Substitutions in a nanobody directed at an HTH LysR-type domain-containing protein

The target is an HTH LysR-type domain-containing protein from Gammaproteobacteria.

Target sequence: MFLHGIEIKILTTKKQLEFLKLIVRDLETIDFRTLSIFVTTCRLMSLTRCADEMSLPKSTVSKAISKLEEHLQTRLLERSTRSIQMTEAGQVILGRAHKS

Starting nanobody, numbered sequentially rather than by an antibody scheme: QVQLVESGGGSVQAGGSLRLSCAASGSISRLRVLGWFRQAPGKEREGVAALFKRGDITYYADSVKGRFTVSLDNAKNTVYLQMNSLKPEDTALYYCAAARFWHLNLLAEKYYDYWGQGTQVTVSA

A model of the two together, with the target as the first chain:
Amino acid sequence: MFLHGIEIKILTTKKQLEFLKLIVRDLETIDFRTLSIFVTTCRLMSLTRCADEMSLPKSTVSKAISKLEEHLQTRLLERSTRSIQMTEAGQVILGRAHKS
Amino acid sequence: QVQLVESGGGSVQAGGSLRLSCAASGSISRLRVLGWFRQAPGKEREGVAALFKRGDITYYADSVKGRFTVSLDNAKNTVYLQMNSLKPEDTALYYCAAARFWHLNLLAEKYYDYWGQGTQVTVSA
Repeated sequence: MFLHGIEIKILTTKKQLEFLKLIVRDLETIDFRTLSIFVTTCRLMSLTRCADEMSLPKSTVSKAISKLEEHLQTRLLERSTRSIQMTEAGQVILGRAHKS
Repeated sequence: QVQLVESGGGSVQAGGSLRLSCAASGSISRLRVLGWFRQAPGKEREGVAALFKRGDITYYADSVKGRFTVSLDNAKNTVYLQMNSLKPEDTALYYCAAARFWHLNLLAEKYYDYWGQGTQVTVSA
């Protein structure tokens, strides 16, 4: 849970910890709107329900998540035809965003 | 949109060295991970080495650690695999691969978006 403590359930190599430090720093430069869309999508586990709740087009929700992923240079969500799941990086970012 | 072209393969005796090159061209501005894979006859393709451009983070299969070095020349958009102390077991078709995103395991081929055609490396006893 603790992003700054790098206390992830999976044993993390030194190289993975270096990357996680970089994505935390990059998170400080992303706009709040983009981050809010990500957090809401994760809470609802649905881009469509996020779009409905925030009164946005689904394409805007999708683009915001893609913008965040490009900014952080990693995938935060895995999308299948039936569902979405958070990646390990997605879980780290979600934990950090809740504390902000 | 992205083309990867490997070169530098060939035949060498055990204990020798080779340097593979992979030139990237096309829409390459968002390629952030570069990797080398290999496939020996009758075996599944396996990850050998990878480089995440940000922070110069490198990954190596245990079988090649200390012998192989992955590096990047940003000016030429070319990734290299320096292979030292080569063994007959290193004989394989070597592939360059590239990805837009970092992932926890950069030696897993499923995370790579683009692939080259491969270059043969043959190490004789």

All structures and binding outcomes described here are computed predictions, and none has been measured.

The first mutant, R32E, is predicted to bind more weakly than the starting design, which serves as the reference until a mutant improves on it. In the binder's CDR1, R32 forms a salt bridge with target E70 and rests against Q73. Glutamate reverses the charge and would probably repel E70, although the mutant cannot be placed on the target reliably enough to show this.

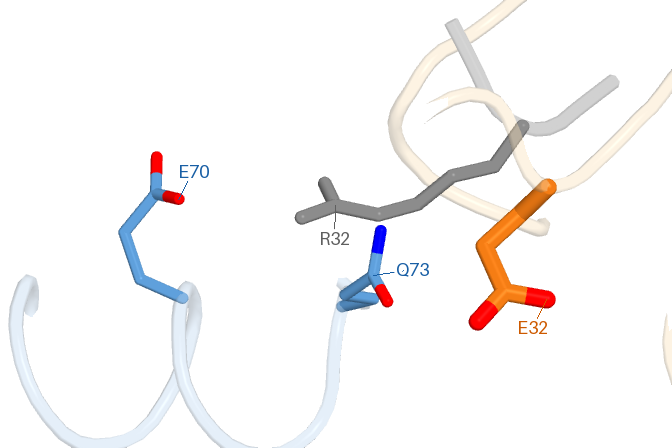
R32E beside target E70 and Q73, with the old side chain in gray, the new one in orange and target residues in blue. Dashes in these pictures mark polar contacts in a single prediction; the text follows the consensus of the predictions, so the two can differ.

For L104V, in CDR3, the prediction is no difference, and leucine is retained. L104 lies against target Q16 and E88 and has a backbone hydrogen bond to Q16. Valine loses that bond but still touches both residues, which suggests that a shorter aliphatic side chain is adequate here.

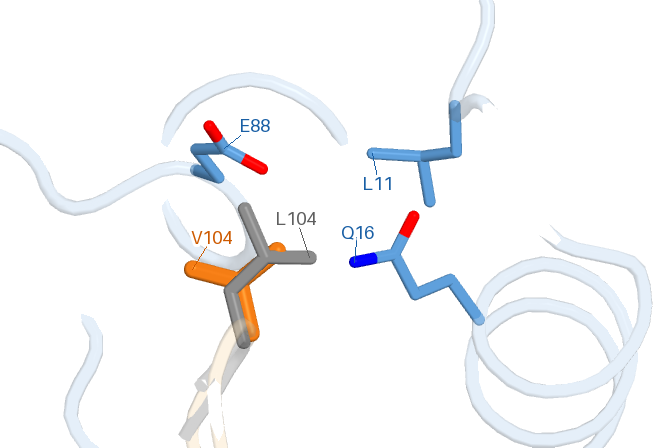
L104V with target L11, Q16 and E88.

The W102T mutant is expected to bind about as well as the reference and is not carried forward. In CDR3, W102 contacts target Q16 and F19, with backbone hydrogen bonds to Q73 and T74. Threonine keeps those bonds and the F19 contact, and touches T74 in place of Q16. The large indole ring therefore seems to offer little net benefit.

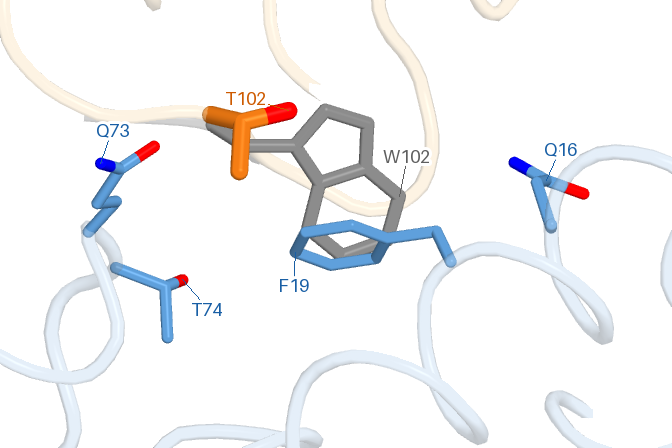
W102T with target Q16, F19, Q73 and T74.

Where R54N is made, predicted affinity falls. R54, in CDR2, lies along target L22 and forms a salt bridge with D26, despite the like charge of target R25 nearby. Asparagine is shorter and neutral, so loss of the salt bridge is a plausible cause, but the mutant yields no dependable model of the complex.

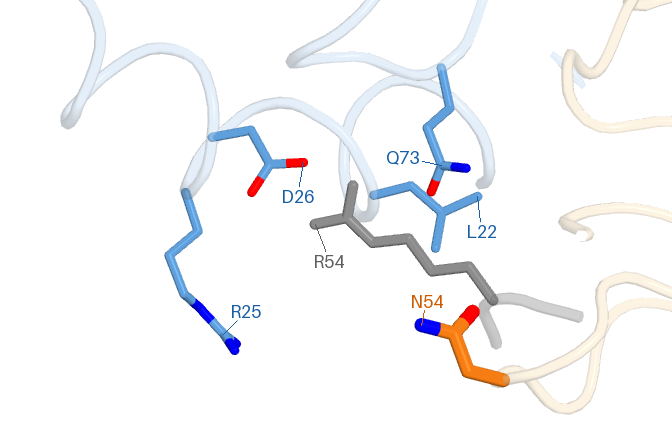
R54N with target L22, R25, D26 and Q73.

The next mutant assessed is R32M, and its computed binding is weaker than that of the reference. Methionine preserves much of arginine's length and flexibility but cannot form the salt bridge with target E70. Its contacts are uncertain, yet the result suggests that removing the positive charge is costly even when no negative one replaces it.

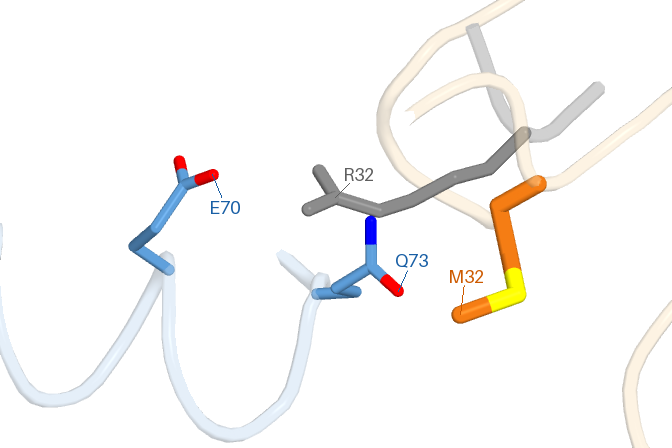
R32M with target E70 and Q73.

For R100W/F101N, the prediction is much worse binding. In CDR3, R100 sits near the like-charged target R75, while F101 spreads across target E69, E70, Q73, T74 and R75. No trustworthy arrangement emerges for the mutant. Exchanging the phenyl ring for a small amide may remove an anchor, and tryptophan may be hard to accommodate, but the two effects cannot be separated.

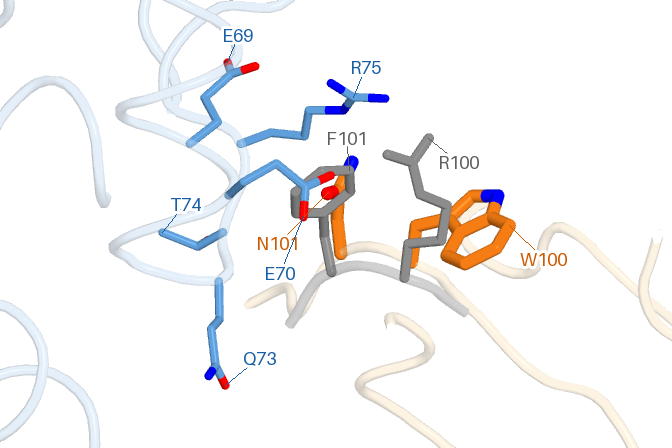
R100W/F101N laid onto the reference pose, with target E69, E70, Q73, T74 and R75.

The R54W mutant is modelled as binding far less well than the reference. Tryptophan offers ample nonpolar surface, which might suit target L22, but it is rigid and has no charge to pair with D26. Its placement is unresolved, so the inference is only that bulk does not replace what arginine supplies.

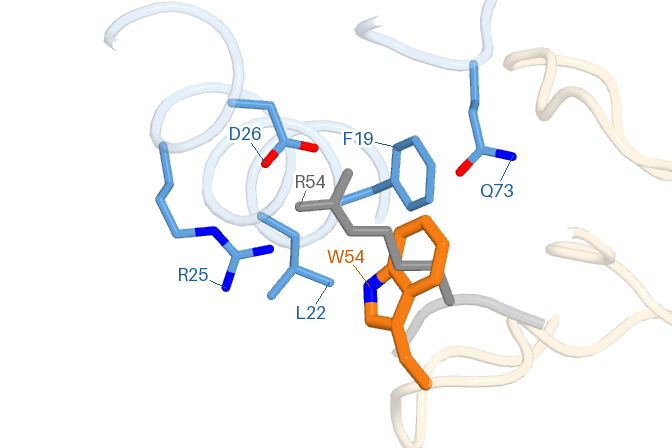
R54W with target F19, L22, R25, D26 and Q73.

With R32G, the expected affinity declines. The salt bridge with target E70 disappears, and glycine only grazes Q73. Elsewhere, binder R54 gains a hydrogen bond to the backbone of target H71, while binder L104 loses contact with target E88. Acidic, nonpolar and minimal replacements all fare worse at position 32, which points to the value of arginine's charge pairing.

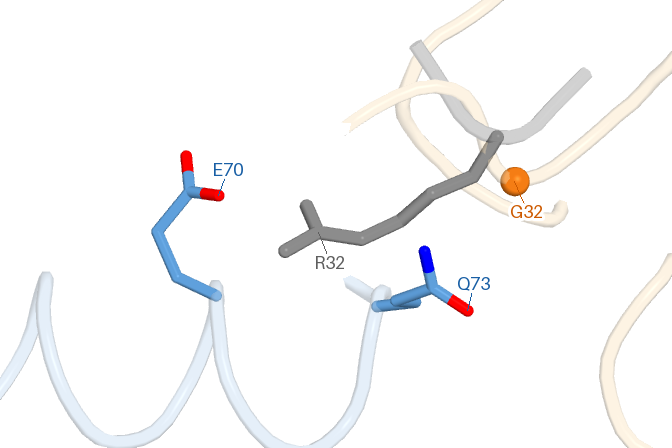
R32G with target E70 and Q73.

In the case of R54Q, predicted binding is far weaker than that of the reference. Glutamine reaches further than asparagine but is equally unable to form a salt bridge with target D26. The missing charge is common to all the replacements at position 54, although without reliable structures it is unclear why glutamine and tryptophan cost more than asparagine.

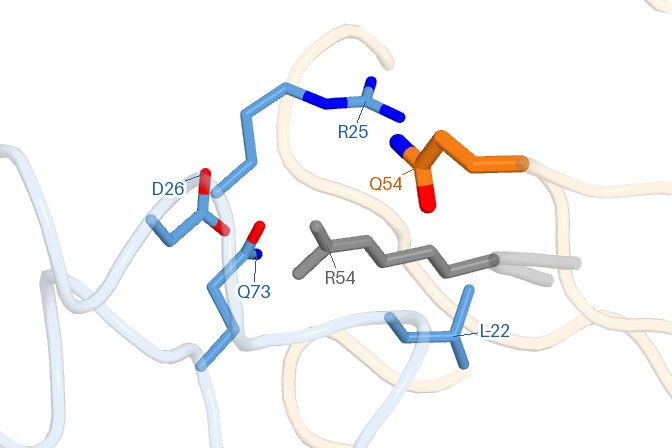
R54Q with target L22, R25, D26 and Q73.

For T58Y, in CDR2, the computed outcome is no real change, and the starting design remains the reference. T58 has a backbone hydrogen bond to target K15, whereas tyrosine makes only glancing contact with that residue. Neither the bond nor the added ring appears to matter much.

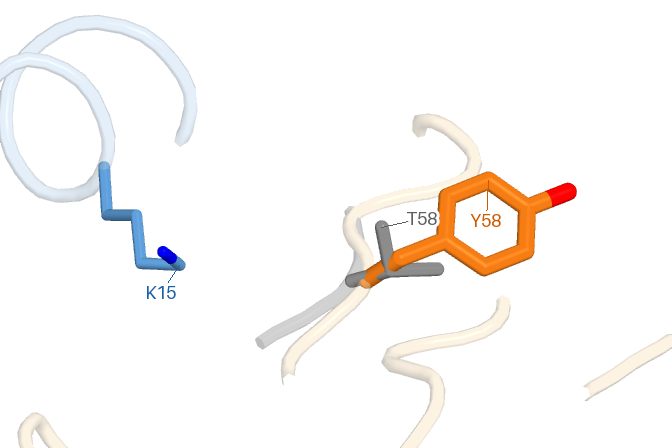
T58Y with target K15.

The W102A mutant is predicted to bind far better and becomes the reference. Alanine gives up the contact with target Q16 but still touches F19. Its backbone stays paired with that of target Q73 and now bonds to the backbone of R75, in place of the bond to T74. Binder R54 gains packing against target D26 and a hydrogen bond to the backbone of L72, and binder L104 reaches target L20. A very small side chain probably lets CDR3 settle against the target's main chain in a way that tryptophan and the branched threonine do not.

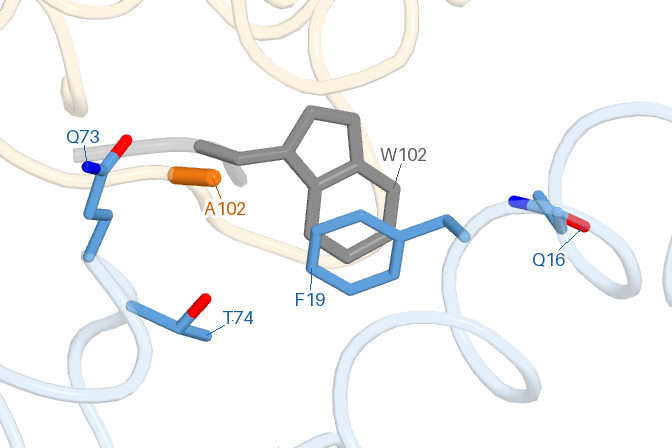
W102A with target Q16, F19, Q73 and T74.

Where D56G/H103Y is introduced, modelled affinity climbs, and both substitutions are carried forward. In CDR3, H103 contacts only target R75. Tyrosine keeps that contact, extends to target E78 and T87, and forms a hydrogen bond with E78, as suits a longer ring tipped with a hydroxyl. Position 56, in CDR2, has no persistent target contact before or after. The contacts make H103Y the likelier contributor, but neither substitution is tested alone.

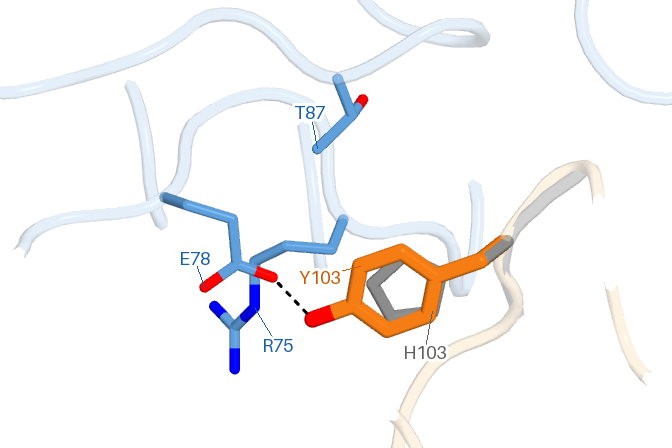
H103Y with target R75, E78 and T87.

When A102M is assessed, its predicted binding is far weaker than that of the new reference. Methionine still touches target F19, but the backbone bond to R75 gives way to the T74 bond seen with tryptophan and threonine. Binder F52 also parts from target Q73, binder Y103 from target T87, and binder R54 from the backbone of target L72. This supports the inference that side chains larger than alanine disturb the seating of the loop.

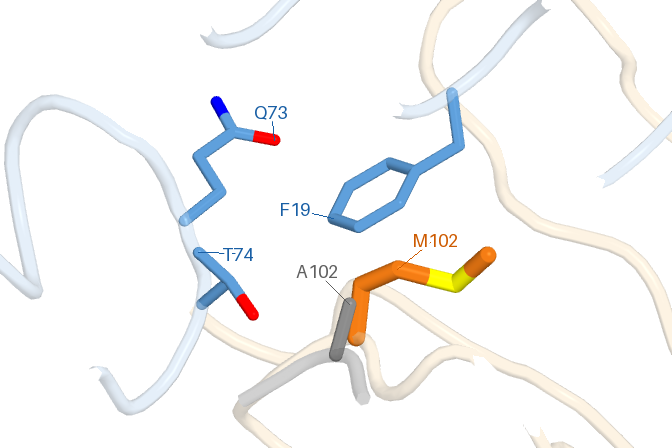
A102M with target F19, Q73 and T74.

For F101Y/L104P, the prediction is worse binding. Tyrosine keeps the contacts of F101 and adds a hydrogen bond to target E70, while proline retains target Q16, F19 and E88 but loses L20. Between them, binder A102 trades its backbone bond with target R75 for one to T74, and binder Y103 no longer lies against target E78 and T87. Proline's constrained backbone may distort the loop, though the added hydroxyl could also shift it.

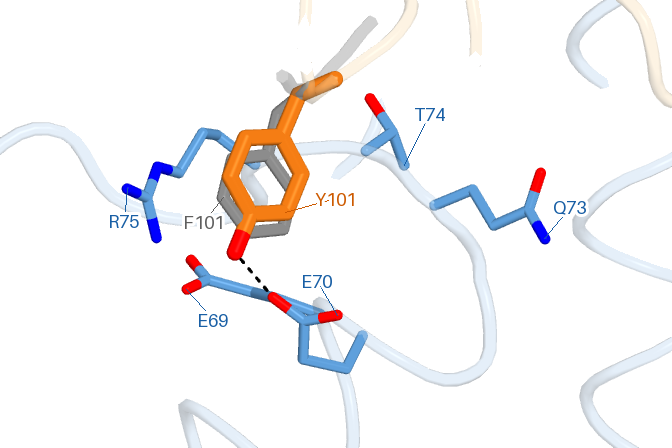
F101Y with target E69, E70, Q73, T74 and R75.

The L104M mutant is expected to bind much as the reference does, so leucine again stays. Methionine keeps the contacts with target Q16, F19, L20 and E88 and extends to A89, with no evident gain. Together with the earlier valine result, this suggests that the site tolerates nonpolar side chains of varied length.

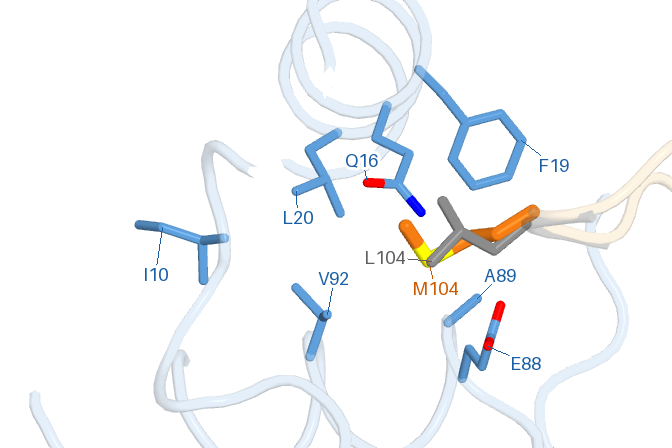
L104M with target I10, Q16, F19, L20, E88, A89 and V92.

With Y111H, computed affinity rises, and the mutant becomes the reference. Neither tyrosine nor histidine at this CDR3 position makes a lasting contact with the target, so the contacts do not explain the gain. An indirect effect on the shape of the loop is possible.

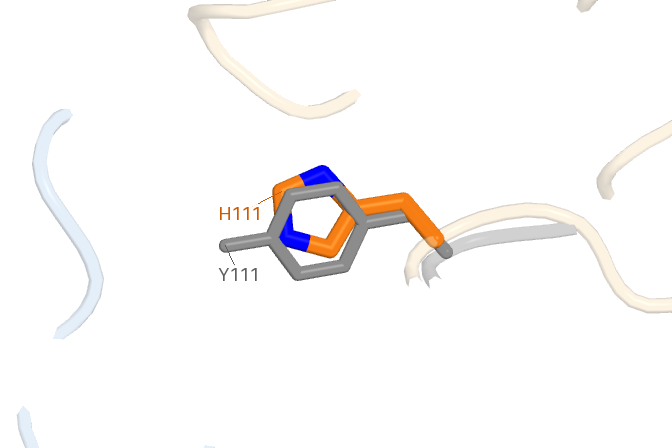
Y111H, with no target residue close enough to be drawn.

In the case of F52H, modelled binding is weaker than that of the reference. F52, in CDR2, sits against target F19, L22 and Q73, and of these histidine keeps only F19. Binder I57 picks up a contact with target K15, apparently without making up the loss. The smaller, more polar imidazole is probably a poorer match for the nonpolar surface of target F19 and L22.

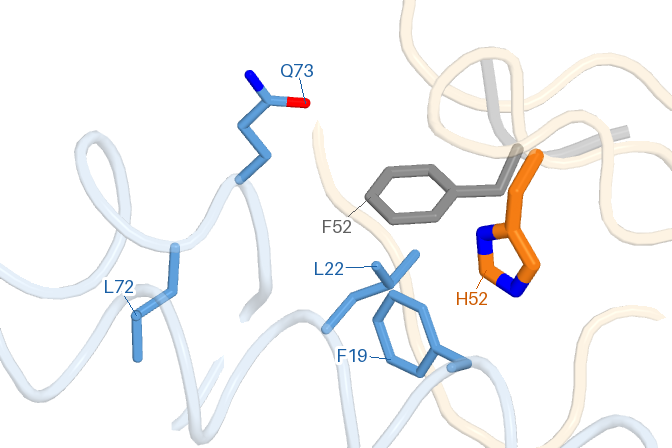
F52H with target F19, L22, L72 and Q73.

For Y59F, in CDR2, the prediction is better binding, and the substitution is kept. Y59 rests on target K15 and Q16 and forms a hydrogen bond to the backbone of K15. Phenylalanine preserves the packing without the bond. No new contact accounts for the gain, but the bond may not have repaid the cost of removing water from the hydroxyl.

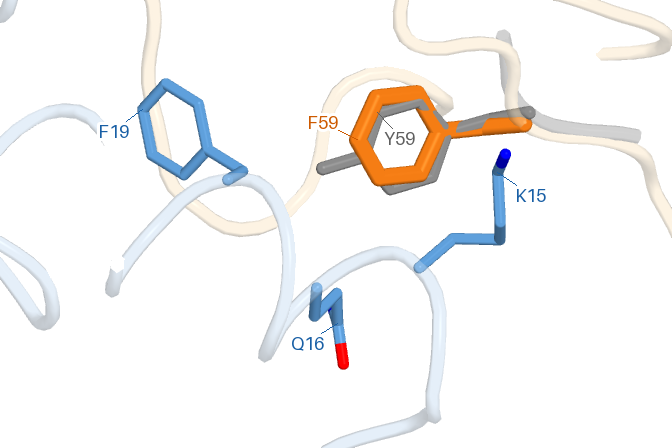
Y59F with target K15, Q16 and F19.

The best design overall thus carries D56G/Y59F/W102A/H103Y/Y111H. It is predicted to bind far better than the starting nanobody, and its interface is modelled with confidence.

Final sequence: QVQLVESGGGSVQAGGSLRLSCAASGSISRLRVLGWFRQAPGKEREGVAALFKRGGITFYADSVKGRFTVSLDNAKNTVYLQMNSLKPEDTALYYCAAARFAYLNLLAEKHYDYWGQGTQVTVSA

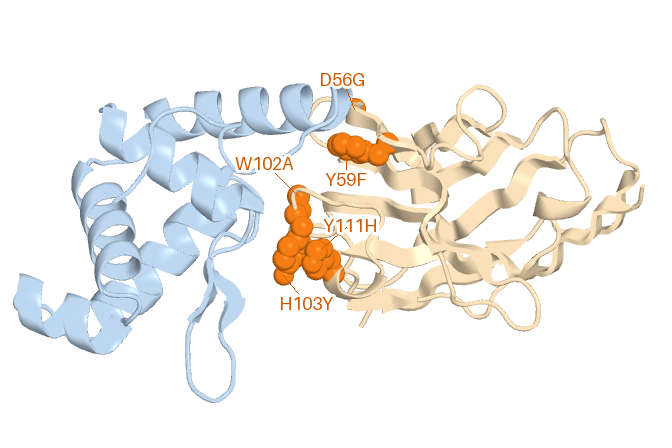
The whole final complex, with the target in pale blue, the binder in pale orange and the side chains that differ from the start as orange spheres.

Against this target, the predictions favor a binder that meets acidic helical residues with arginine. Binder R32 pairs with target E70, as does the untested R30, and binder R54 pairs with target D26. Nonpolar aromatic rings are preferred in CDR2, with F52 against target F19, L22 and Q73, and F59 against target K15 and Q16.

In CDR3, the favored arrangement has F101 covering target E69, E70 and Q73 to R75, followed by an alanine at 102 that appears small enough to allow backbone pairing with target Q73 and R75. Tyrosine at 103 reaches target E78 and T87, although its benefit is seen only together with glycine at 56. Position 104 accepts leucine, valine or methionine, and histidine is preferred to tyrosine at 111 for reasons the contacts do not reveal. The predictions argue against removing the positive charge at 32 or 54, placing a polar ring at 52, enlarging 102, or making the paired substitutions R100W/F101N and F101Y/L104P.